The starting design is a nanobody of 120 residues, modelled against loops and helices of magnesium-dependent phosphatase-1 from core chlorophytes. All structures and binding effects described here are computed, not measured.

Target sequence: MGTEGPAAAVPRIIAFDLDGTMWWPEMYMLTGGAPFRRDAQGAVYDSRGERVRLLHDTLEIFQQLAADPAFEDTEIAYVSRTEYPEWAVPCLKLFHVPVPDGGRSHYAHIADGARRPLTLHDMGRHSEIYPGSKLTHFRRIAKDSGVDFSDMLFFDNENWNCREVSQLGVVCVHTPRGMTNAVWREGLAKFAAARGGSAAAAVPAARGQAEGGGKGKRR

Starting nanobody: QVQLQESGGGLVQPGGSLRLSCAASGSFFSILKMGWYRQAPGKQREQVATILIDGKTNYADSVKGRFTISRDNAKNTVYLQMNSLKPEDTAVYYCNAIFRTYSGQKGHSWGQGTQVTVSS

This is the structural model for those sequences.
């Protein structure tokens, strides 16, 4: 980065798969399903007492998204093929994202933390939660937001979703174990390299193309 | 890709029994979950019974002790034994399956439904 050189590019939209990426088990594996409840310790359970738990560093990553100035203008999307959206959405509402003391939440206008806790659901500007190809999900997000696919970063534990969605130009990261700090840093670095790589590709004498604010499928 | 064929519905008196079958066919690596749902006229569809690939089952409270779900993995078929039937069990019964393809993708399929009528 050098001295105050160009800051690393940050995505306009960061999209997350749910089952196996942010939480476990997959919704269909729950025997009871709705209604879900949160206990006094913050654990989330389905109607038969089976626990749904955030994977690895998911909470820490969302605390960073909520409070780090670098993500002030970043939108979060949930992108899930679940057969049970009526189970997934309540779970998003039950997982809280406490911002550490002294931190400021970019979501204070929705939930100030003191009177009403911030939830994963509150942080989701886009929610595309229904069966089918994730190409449909991303096309809706792009239409609704006006954000180019090349300005999006996507995490998914299923490699074939990543392969399919990357065809749109979305930077995709395979997370076979779910959201860890390692895969999170890898994804941010991959996105930044893709943006810097476009600029670098424009430097060689030949054309190439790169990026100048353009959209479309040349990538 | 995966087709589900239900059978075994019909007209039965209160207290009677029926056995529903649902056979899965087509191209798939495995069936992860199968289940029965029902929809009575004017009502929303409700889950009746489900069975996971490892044999774990779940039943709606309204059918516990009267209905039994089972599966025959060799035939890719799920069964719903319905005993002590009540007029309230009258509905179209639908089979559902969640499957994994040979490429590793997950998908789902619904059957066309079979009518169960319990008339007093």
């Amino acid at each position: 980065m050098g001295t105050e050189g160009p800051a690393a590019a940050v995505p306009r939209i960061i999209a997350f798969d749910l089952d196996g990426t942010m939480w476990w088990p997959e919704m269909y594996m729950l025997t009871g399903g709705a209604p879900f409840r949160r206990d006094a310790q913050g654990a989330v359970y389905d109607s038969r007492g089976e626990r749904v738990r955030l994977l690895h560093d998911t909470l820490e990553i969302f605390q960073q998204l909520a409070a780090d100035p670098a993500f002030e203008d970043t939108e979060i999307a949930y992108v899930s093929r679940t057969e049970y959206p009526e189970w997934a959405v309540p779970c998003l509402k039950l997982f809280h994202v406490p911002v550490p003391d002294g931190g400021r939440s970019h979501y204070a206008h929705i939930a100030d933390g003191a009177r009403r806790p911030l939830t994963l659901h509150d942080m989701g500007r886009h929610s595309e939660i229904y069966p089918g190809s994730k190409l449909t999900h991303f096309r809706r997000i792009a239409k609704d937001s006006g954000v180019d696919f090349s300005d999006m970063l996507f995490f998914d534990n299923e490699n074939w979703n990543c392969r399919e969605v990357s065809q749109l130009g979305v930077v995709c990261v395979h997370t076979p174990r779910g959201m860890t700090n390692a895969v999170w840093r890898e994804g941010l670095a991959k996105f930044a390299a893709a943006r810097g790589g476009s600029a670098a590709a424009a430097v060689p004498a030949a054309r190439g193309q790169a990026e100048g604010g353009g959209k479309g499928k040349r990538r | 890709q995966v087709q589900l064929q239900e059978s075994g519905g019909g007209l039965v008196q209160p207290g009677g029994s029926l056995r529903l079958s649902c056979a899965a066919s087509g191209s798939f690596f495995s069936i992860l979950k199968m289940g029965w749902y029902r929809q009575a006229p004017g009502k929303q569809r409700e889950q009746v019974a489900t069975i996971l690939i490892d044999g774990k089952t779940n039943y709606a409270d309204s059918v516990k002790g009267r209905f039994t779900i089972s599966r025959d993995n060799a035939k890719n078929t799920v069964y719903l034994q319905m005993n002590s039937l009540k007029p309230e069990d009258t509905a179209v019964y639908y089979c559902n399956a969640i499957f994994r393809t040979y490429s590793g993708q997950k998908g789902h399929s619904w059957g066309q439904g079979t009518q169960v009528t319990v008339s007093s």

Numbering runs sequentially along each chain, without an antibody scheme. The binder's Leu32 and Lys33 (CDR1) and Ile98 and Lys106 (CDR3) gather around target Tyr28, while framework Tyr37 hydrogen-bonds to target Tyr84. CDR2 meets target Met29, Thr31, Arg48 and Glu50, and CDR3 reaches several glutamates and target Trp160.

What does Lys106→Tyr do, given that the lysine forms salt bridges with target Glu26 and Glu158, rests against Tyr28 and makes a backbone hydrogen bond to Arg81? Predicted binding is much weaker, and the nanobody cannot be placed reliably. The likely cause is the loss of positive charge beside two carboxylates.

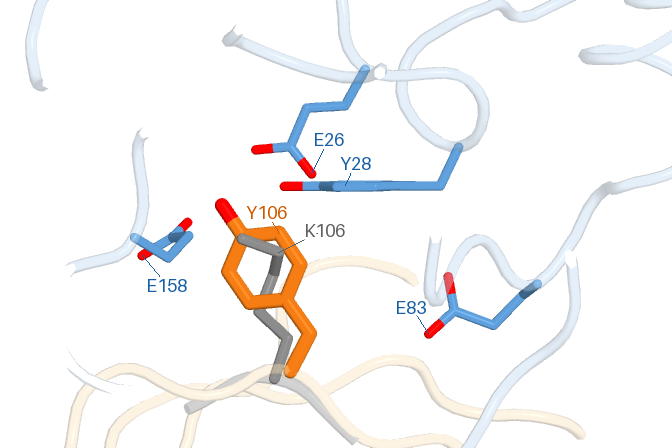
Lys106→Tyr overlaid on the earlier pose, with the old side chain gray, the new one orange, and target Glu26, Tyr28, Glu83 and Glu158 blue. Here and below, any dashes link polar atoms that lie close in one sampled model; some don't hold up in repeat predictions, and the text doesn't count them.

How does Leu32→Arg/Tyr102→Glu fare, when the leucine touches target Tyr28 and the CDR3 tyrosine has no lasting contact? The modelled interaction is essentially unchanged, so the start remains the working design. Arg32 still meets target Tyr28. Binder Arg100 gains a salt bridge to target Glu26 as Lys106 loses its bridge to target Glu158, perhaps an even trade.

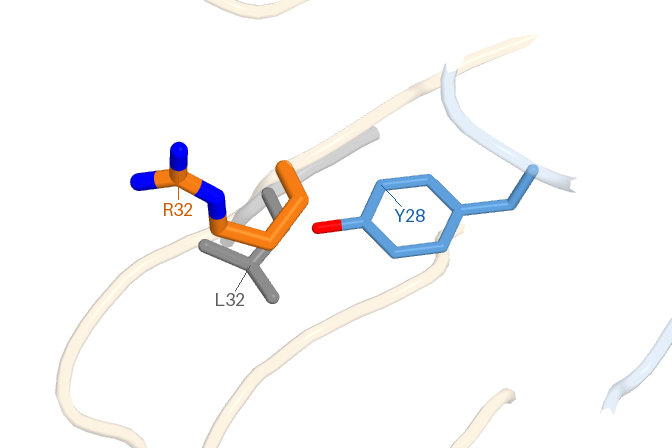
Leu32→Arg beside target Tyr28.

What about Gly104→Asp/Lys106→Tyr, which replaces both a CDR3 glycine grazing target Glu158 and the salt-bridging lysine? The calculation strongly disfavors it and finds no dependable pose. Aspartate may repel the glutamate, but the tyrosine alone is already very costly.

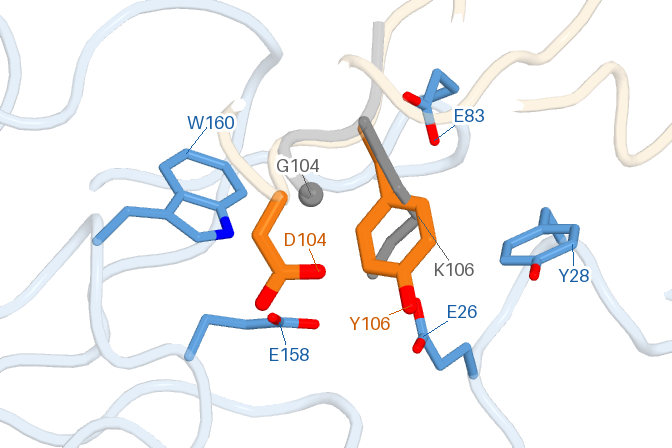
Gly104→Asp/Lys106→Tyr overlaid on the earlier pose, near target Glu26, Tyr28, Glu158 and Trp160.

Ile98 lies against target Tyr28 and Glu83, so what follows from Ile98→Arg? The modelled interaction gets much weaker, with no settled arrangement. Despite the nearby glutamate, a long, charged side chain probably fits poorly where a compact hydrophobic one meets the ring.

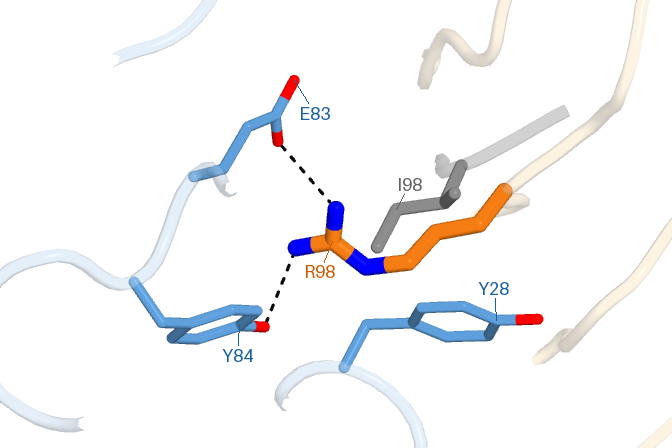
Ile98→Arg among target Tyr28, Glu83 and Tyr84.

What happens with Leu32→Val/Gln105→Asp, where the leucine contacts target Tyr28 and the CDR3 glutamine leans on target Trp160? Predicted binding is far weaker and the placement uncertain. Both shorter side chains may lose reach to their aromatic partners, though their effects cannot be separated.

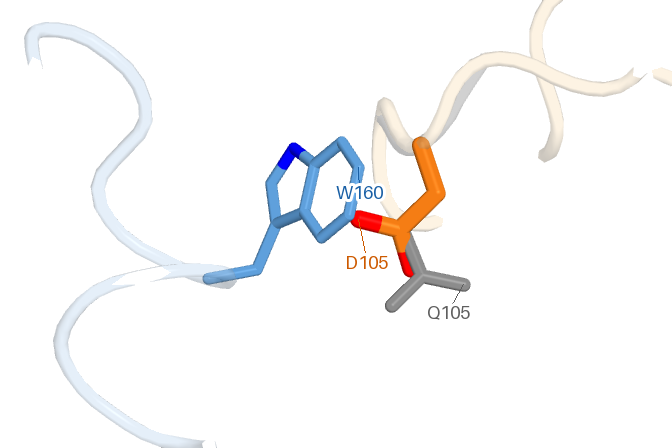
Gln105→Asp overlaid on the earlier pose, beside target Trp160.

Lys33 lies along target Tyr28 and hydrogen-bonds to its backbone and to target Tyr84, while CDR3's His108 touches target Glu83 and Pro131. How does Lys33→Tyr/His108→Tyr compare? It is disfavored by the calculation, and no trustworthy pose emerges. A rigid ring may be unable to reproduce the lysine's hydrogen bonds, but either mutation could contribute.

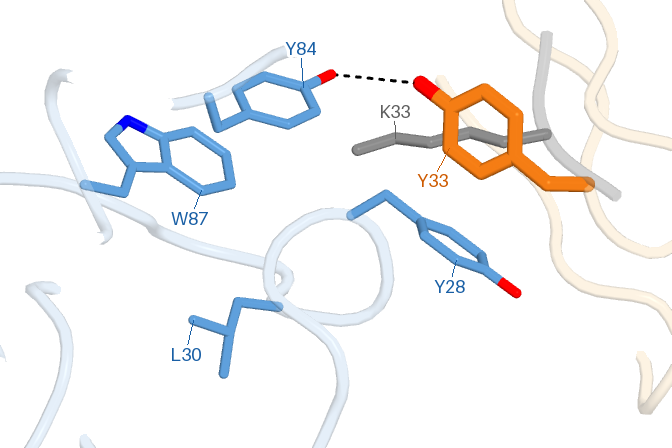
Lys33→Tyr with target Tyr28, Leu30, Tyr84 and Trp87.

What does Lys106→Asp do at the position bridging target Glu26 and Glu158? Predicted binding is much weaker, without a well-defined complex. Reversing the charge probably turns attraction into repulsion.

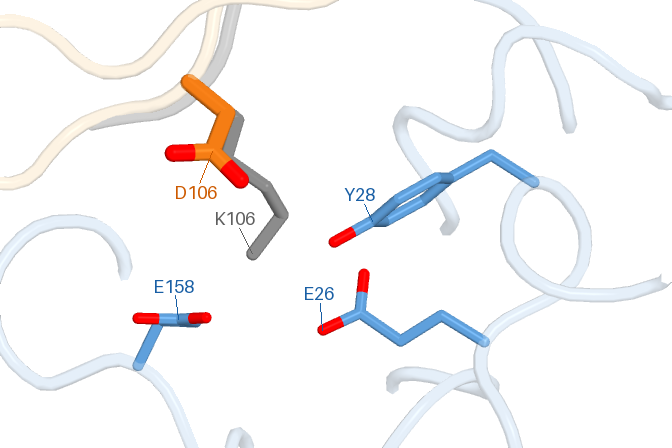
Lys106→Asp overlaid on the earlier pose, near target Glu26, Tyr28 and Glu158.

And Gln105→Asp/Gly107→Asp, where the glutamine rests on target Trp160 and the glycine brushes target Glu83? This design is heavily disfavored by the calculation, leaving its contacts uncertain. Extra carboxylates plausibly suit this acidic surface badly, and losing glycine may also strain the loop.

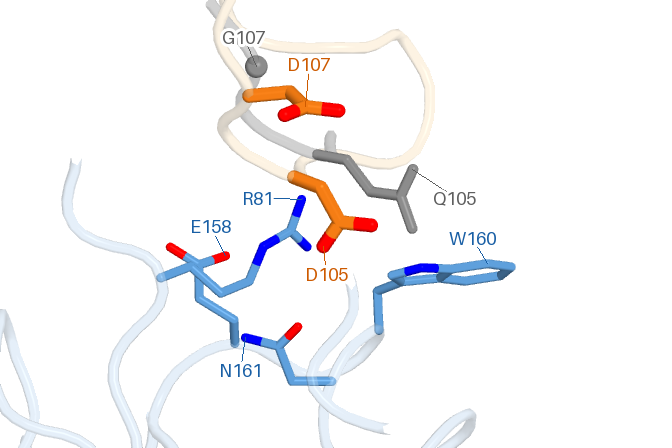
Gln105→Asp/Gly107→Asp with target Arg81, Glu158, Trp160 and Asn161.

What comes of Lys33→Phe/Lys106→Arg, changing one lysine bonded to target Tyr28 and Tyr84 and another paired with target Glu26 and Glu158? The modelled interaction gets far weaker and has no reliable geometry. Phenylalanine cannot supply the hydrogen bonds, which may explain the loss. Arginine keeps the charge, but its own effect is not isolated.

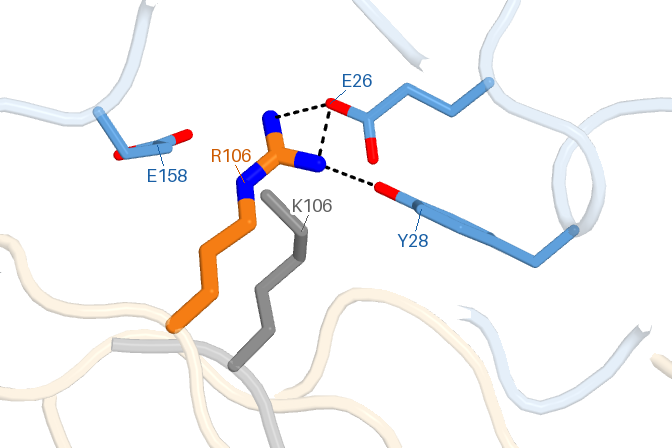
Lys106→Arg near target Glu26, Tyr28 and Glu158.

How does Lys33→Val alone affect the site where the lysine bonds to target Tyr28 and Tyr84? Predicted binding is much weaker, and the nanobody's position is unresolved. This single mutation suggests that the lysine's reach and hydrogen-bonding tip matter.

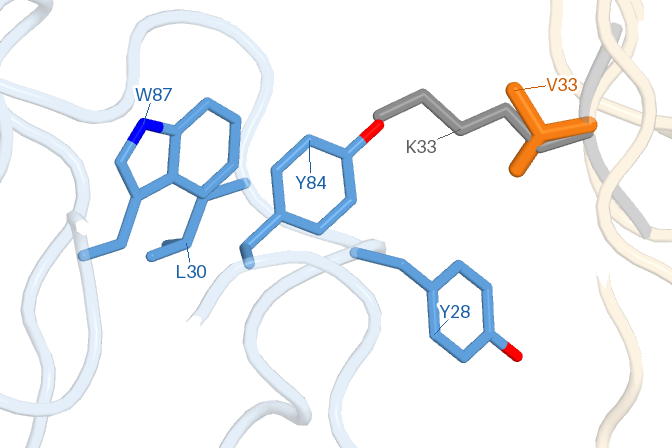
Lys33→Val overlaid on the earlier pose, with target Tyr28, Leu30, Tyr84 and Trp87.

What if the histidine against target Glu83 and Pro131 changes too, in Lys33→Val/His108→Arg? The calculation strongly disfavors the pair, again without a clear pose. Any attraction between arginine and the glutamate apparently cannot make up for the missing lysine.

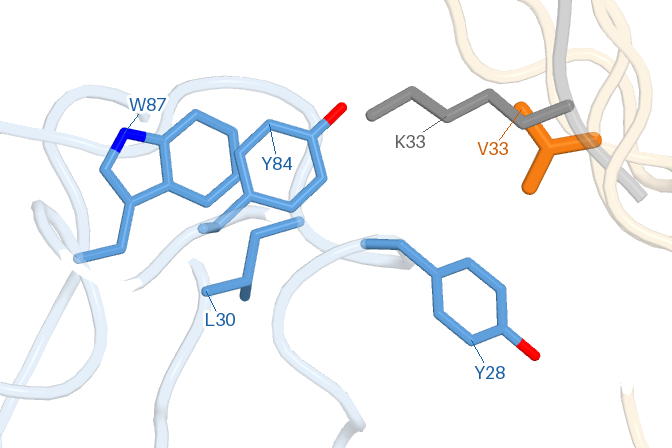
Lys33→Val among target Tyr28, Leu30, Tyr84 and Trp87.

In the working design, Arg100 has no persistent partner and His108 meets target Glu83 and Pro131. What does Arg100→Tyr/His108→Pro bring? The modelled interaction gets much weaker, with no dependable placement. Proline might distort CDR3, but the contacts do not settle the cause.

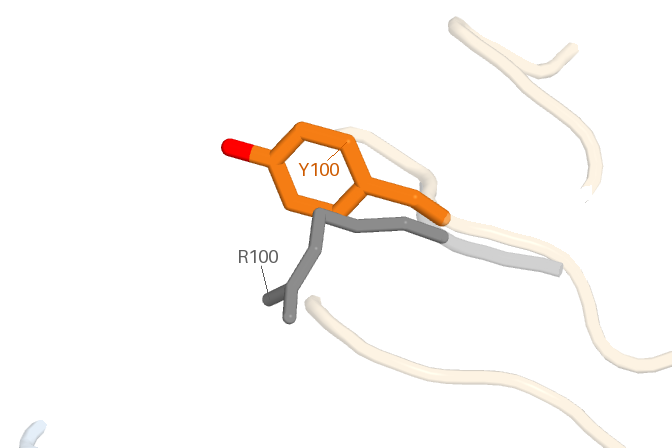
Arg100→Tyr overlaid on the earlier pose, with no target residue close enough to draw.

Asn58 in CDR2 sits against target Thr31 and hydrogen-bonds to its backbone and to target Arg48. What is the effect of Asn58→Gly? Predicted binding is stronger, and this becomes the working design. Glycine only skims target Thr31, so the contacts do not explain the gain. Added backbone freedom may let the loop settle more comfortably.

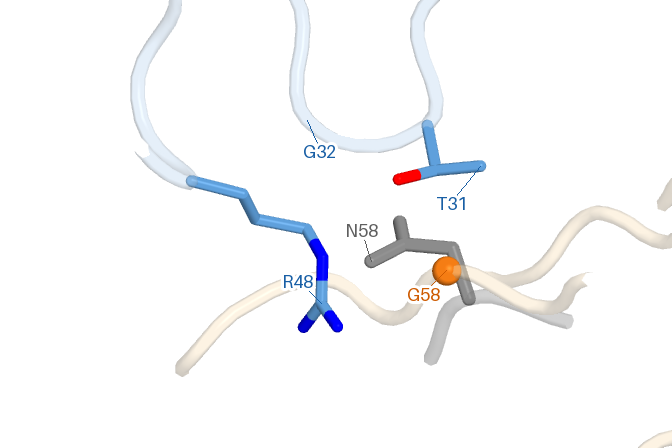
Asn58→Gly beside target Thr31, Gly32 and Arg48.

On this background, how does Lys106→Thr fare in place of the lysine bridging target Glu26 and Glu158? The modelled interaction gets weaker. Threonine keeps only a faint contact with target Arg81. Binder Thr50 and Ile98 gain contacts with target Thr31 and Glu83 respectively, apparently too little to replace the salt bridges.

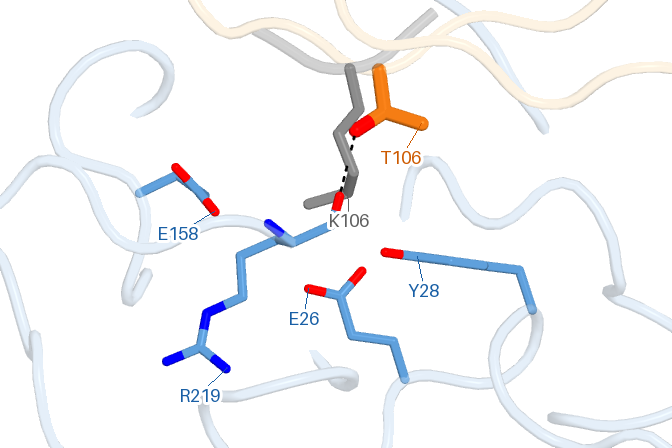
Lys106→Thr with target Glu26, Tyr28, Glu158 and Arg219.

What about Lys33→Ile/Thr50→Leu, replacing the lysine bonded to target Tyr28 and Tyr84 and a CDR2 threonine with no stable contact? Predicted binding is far weaker, and the pose is uncertain. The leucine's share is unknown, but the result fits a need for the lysine's hydrogen bonds.

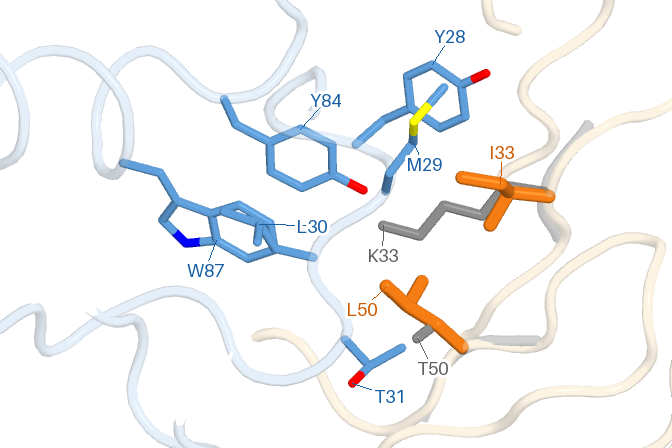
Lys33→Ile/Thr50→Leu overlaid on the earlier pose, near target Tyr28, Met29, Thr31 and Tyr84.

Lys56 in CDR2 touches target Thr31 and pairs with target Glu50, while Gln105 lies on target Trp160. What does Lys56→Arg/Gln105→Arg do? It is favored by the calculation, and both mutations join the working design. Arg56 keeps the lysine's contacts and adds a hydrogen bond to the backbone of target Met29. Arg105 stays on the tryptophan and gains a salt bridge to target Glu164, while binder Ser103 gains packing and a backbone hydrogen bond with target Trp160. Arginine's reach and broad charged tip probably help, though neither mutation can be credited alone.

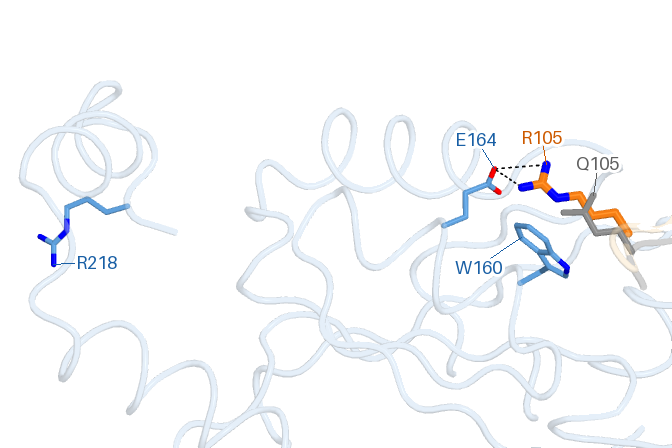
Gln105→Arg with target Trp160, Glu164 and Arg218.

Phe29 in CDR1 has no regular contact, and His108 now both touches and hydrogen-bonds to target Glu83. How does Phe29→Leu/His108→Ala turn out? The modelled interaction gets stronger, and both mutations are carried forward. Leu29 still lacks a steady partner, Ala108 touches the glutamate without a hydrogen bond, and binder Ile98 gains contact with target Tyr84. Binder Arg56 loses its contact with target Thr31, and binder Ser103 its hold on target Trp160. A smaller residue at 108 may let CDR3 reseat, but these mixed changes give no clear explanation.

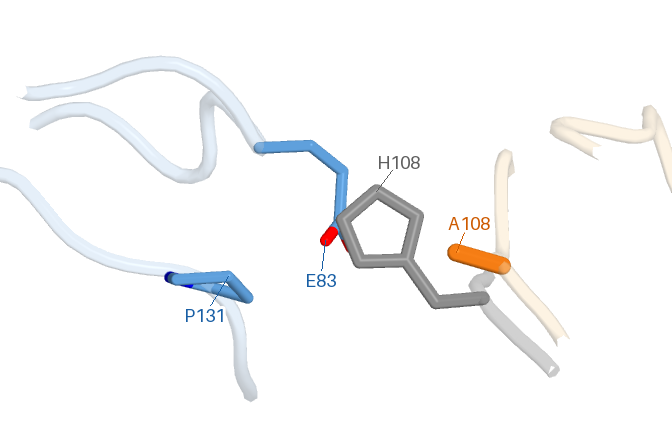
His108→Ala beside target Glu83 and Pro131.

Leu52 in CDR2 nestles against target Tyr28 and Met29, while Arg56 bonds to the target's Met29 backbone and Glu50. What results from Leu52→Ile/Arg56→Thr? Predicted binding is much weaker. Isoleucine scarcely reaches the leucine's partners, and threonine merely brushes target Thr31. Looser packing and the lost polar bonds probably both contribute.

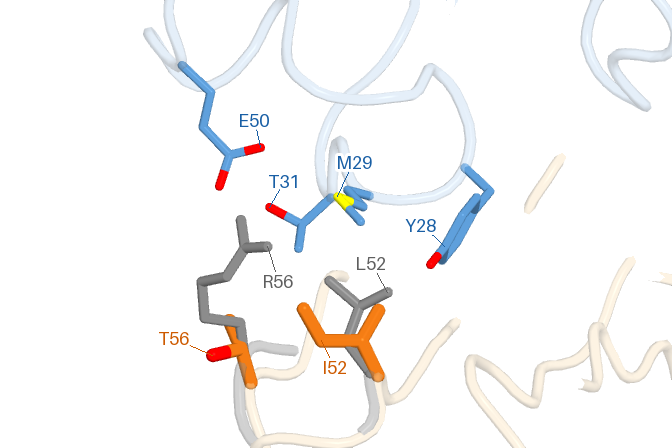
Leu52→Ile/Arg56→Thr with target Tyr28, Met29, Thr31 and Glu50.

The best design overall carries Phe29→Leu/Lys56→Arg/Asn58→Gly/Gln105→Arg/His108→Ala. Its predicted binding is much stronger than that of the start, and its interface is modelled with confidence.

Final sequence: QVQLQESGGGLVQPGGSLRLSCAASGSFLSILKMGWYRQAPGKQREQVATILIDGRTGYADSVKGRFTISRDNAKNTVYLQMNSLKPEDTAVYYCNAIFRTYSGRKGASWGQGTQVTVSS

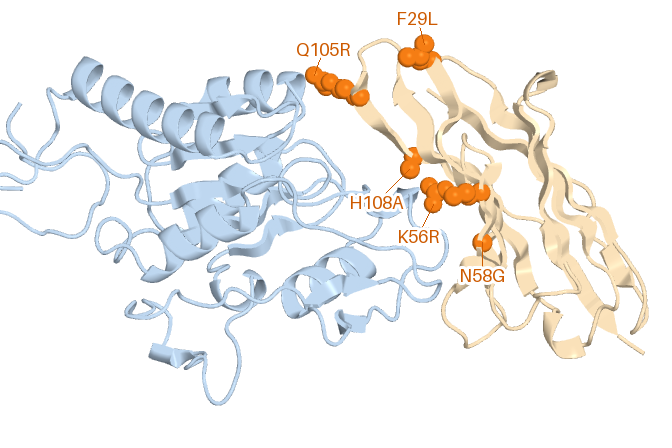
The whole final complex, with the target pale blue, the binder pale orange and side chains that differ from the start as orange spheres.

Against this target, the predictions favor hydrophobic packing around target Tyr28, supplied by binder Leu32, Leu52 and Ile98, with Lys33 hydrogen-bonding to the target's Tyr28 backbone and Tyr84. They also favor long, positive side chains facing the target's glutamates: Lys106 for Glu26 and Glu158, Arg56 for Glu50, and Arg105 for Glu164 beside target Trp160. Small residues suit binder position 58 and, judging from a paired mutation, 108. The calculations argue against replacing Lys33, removing the positive charge at 106, putting arginine at 98, or changing Leu52 and Arg56 together to β-branched residues. Aspartate across binder positions 104 to 107 also looks best avoided, although only at 106 is it tested alone.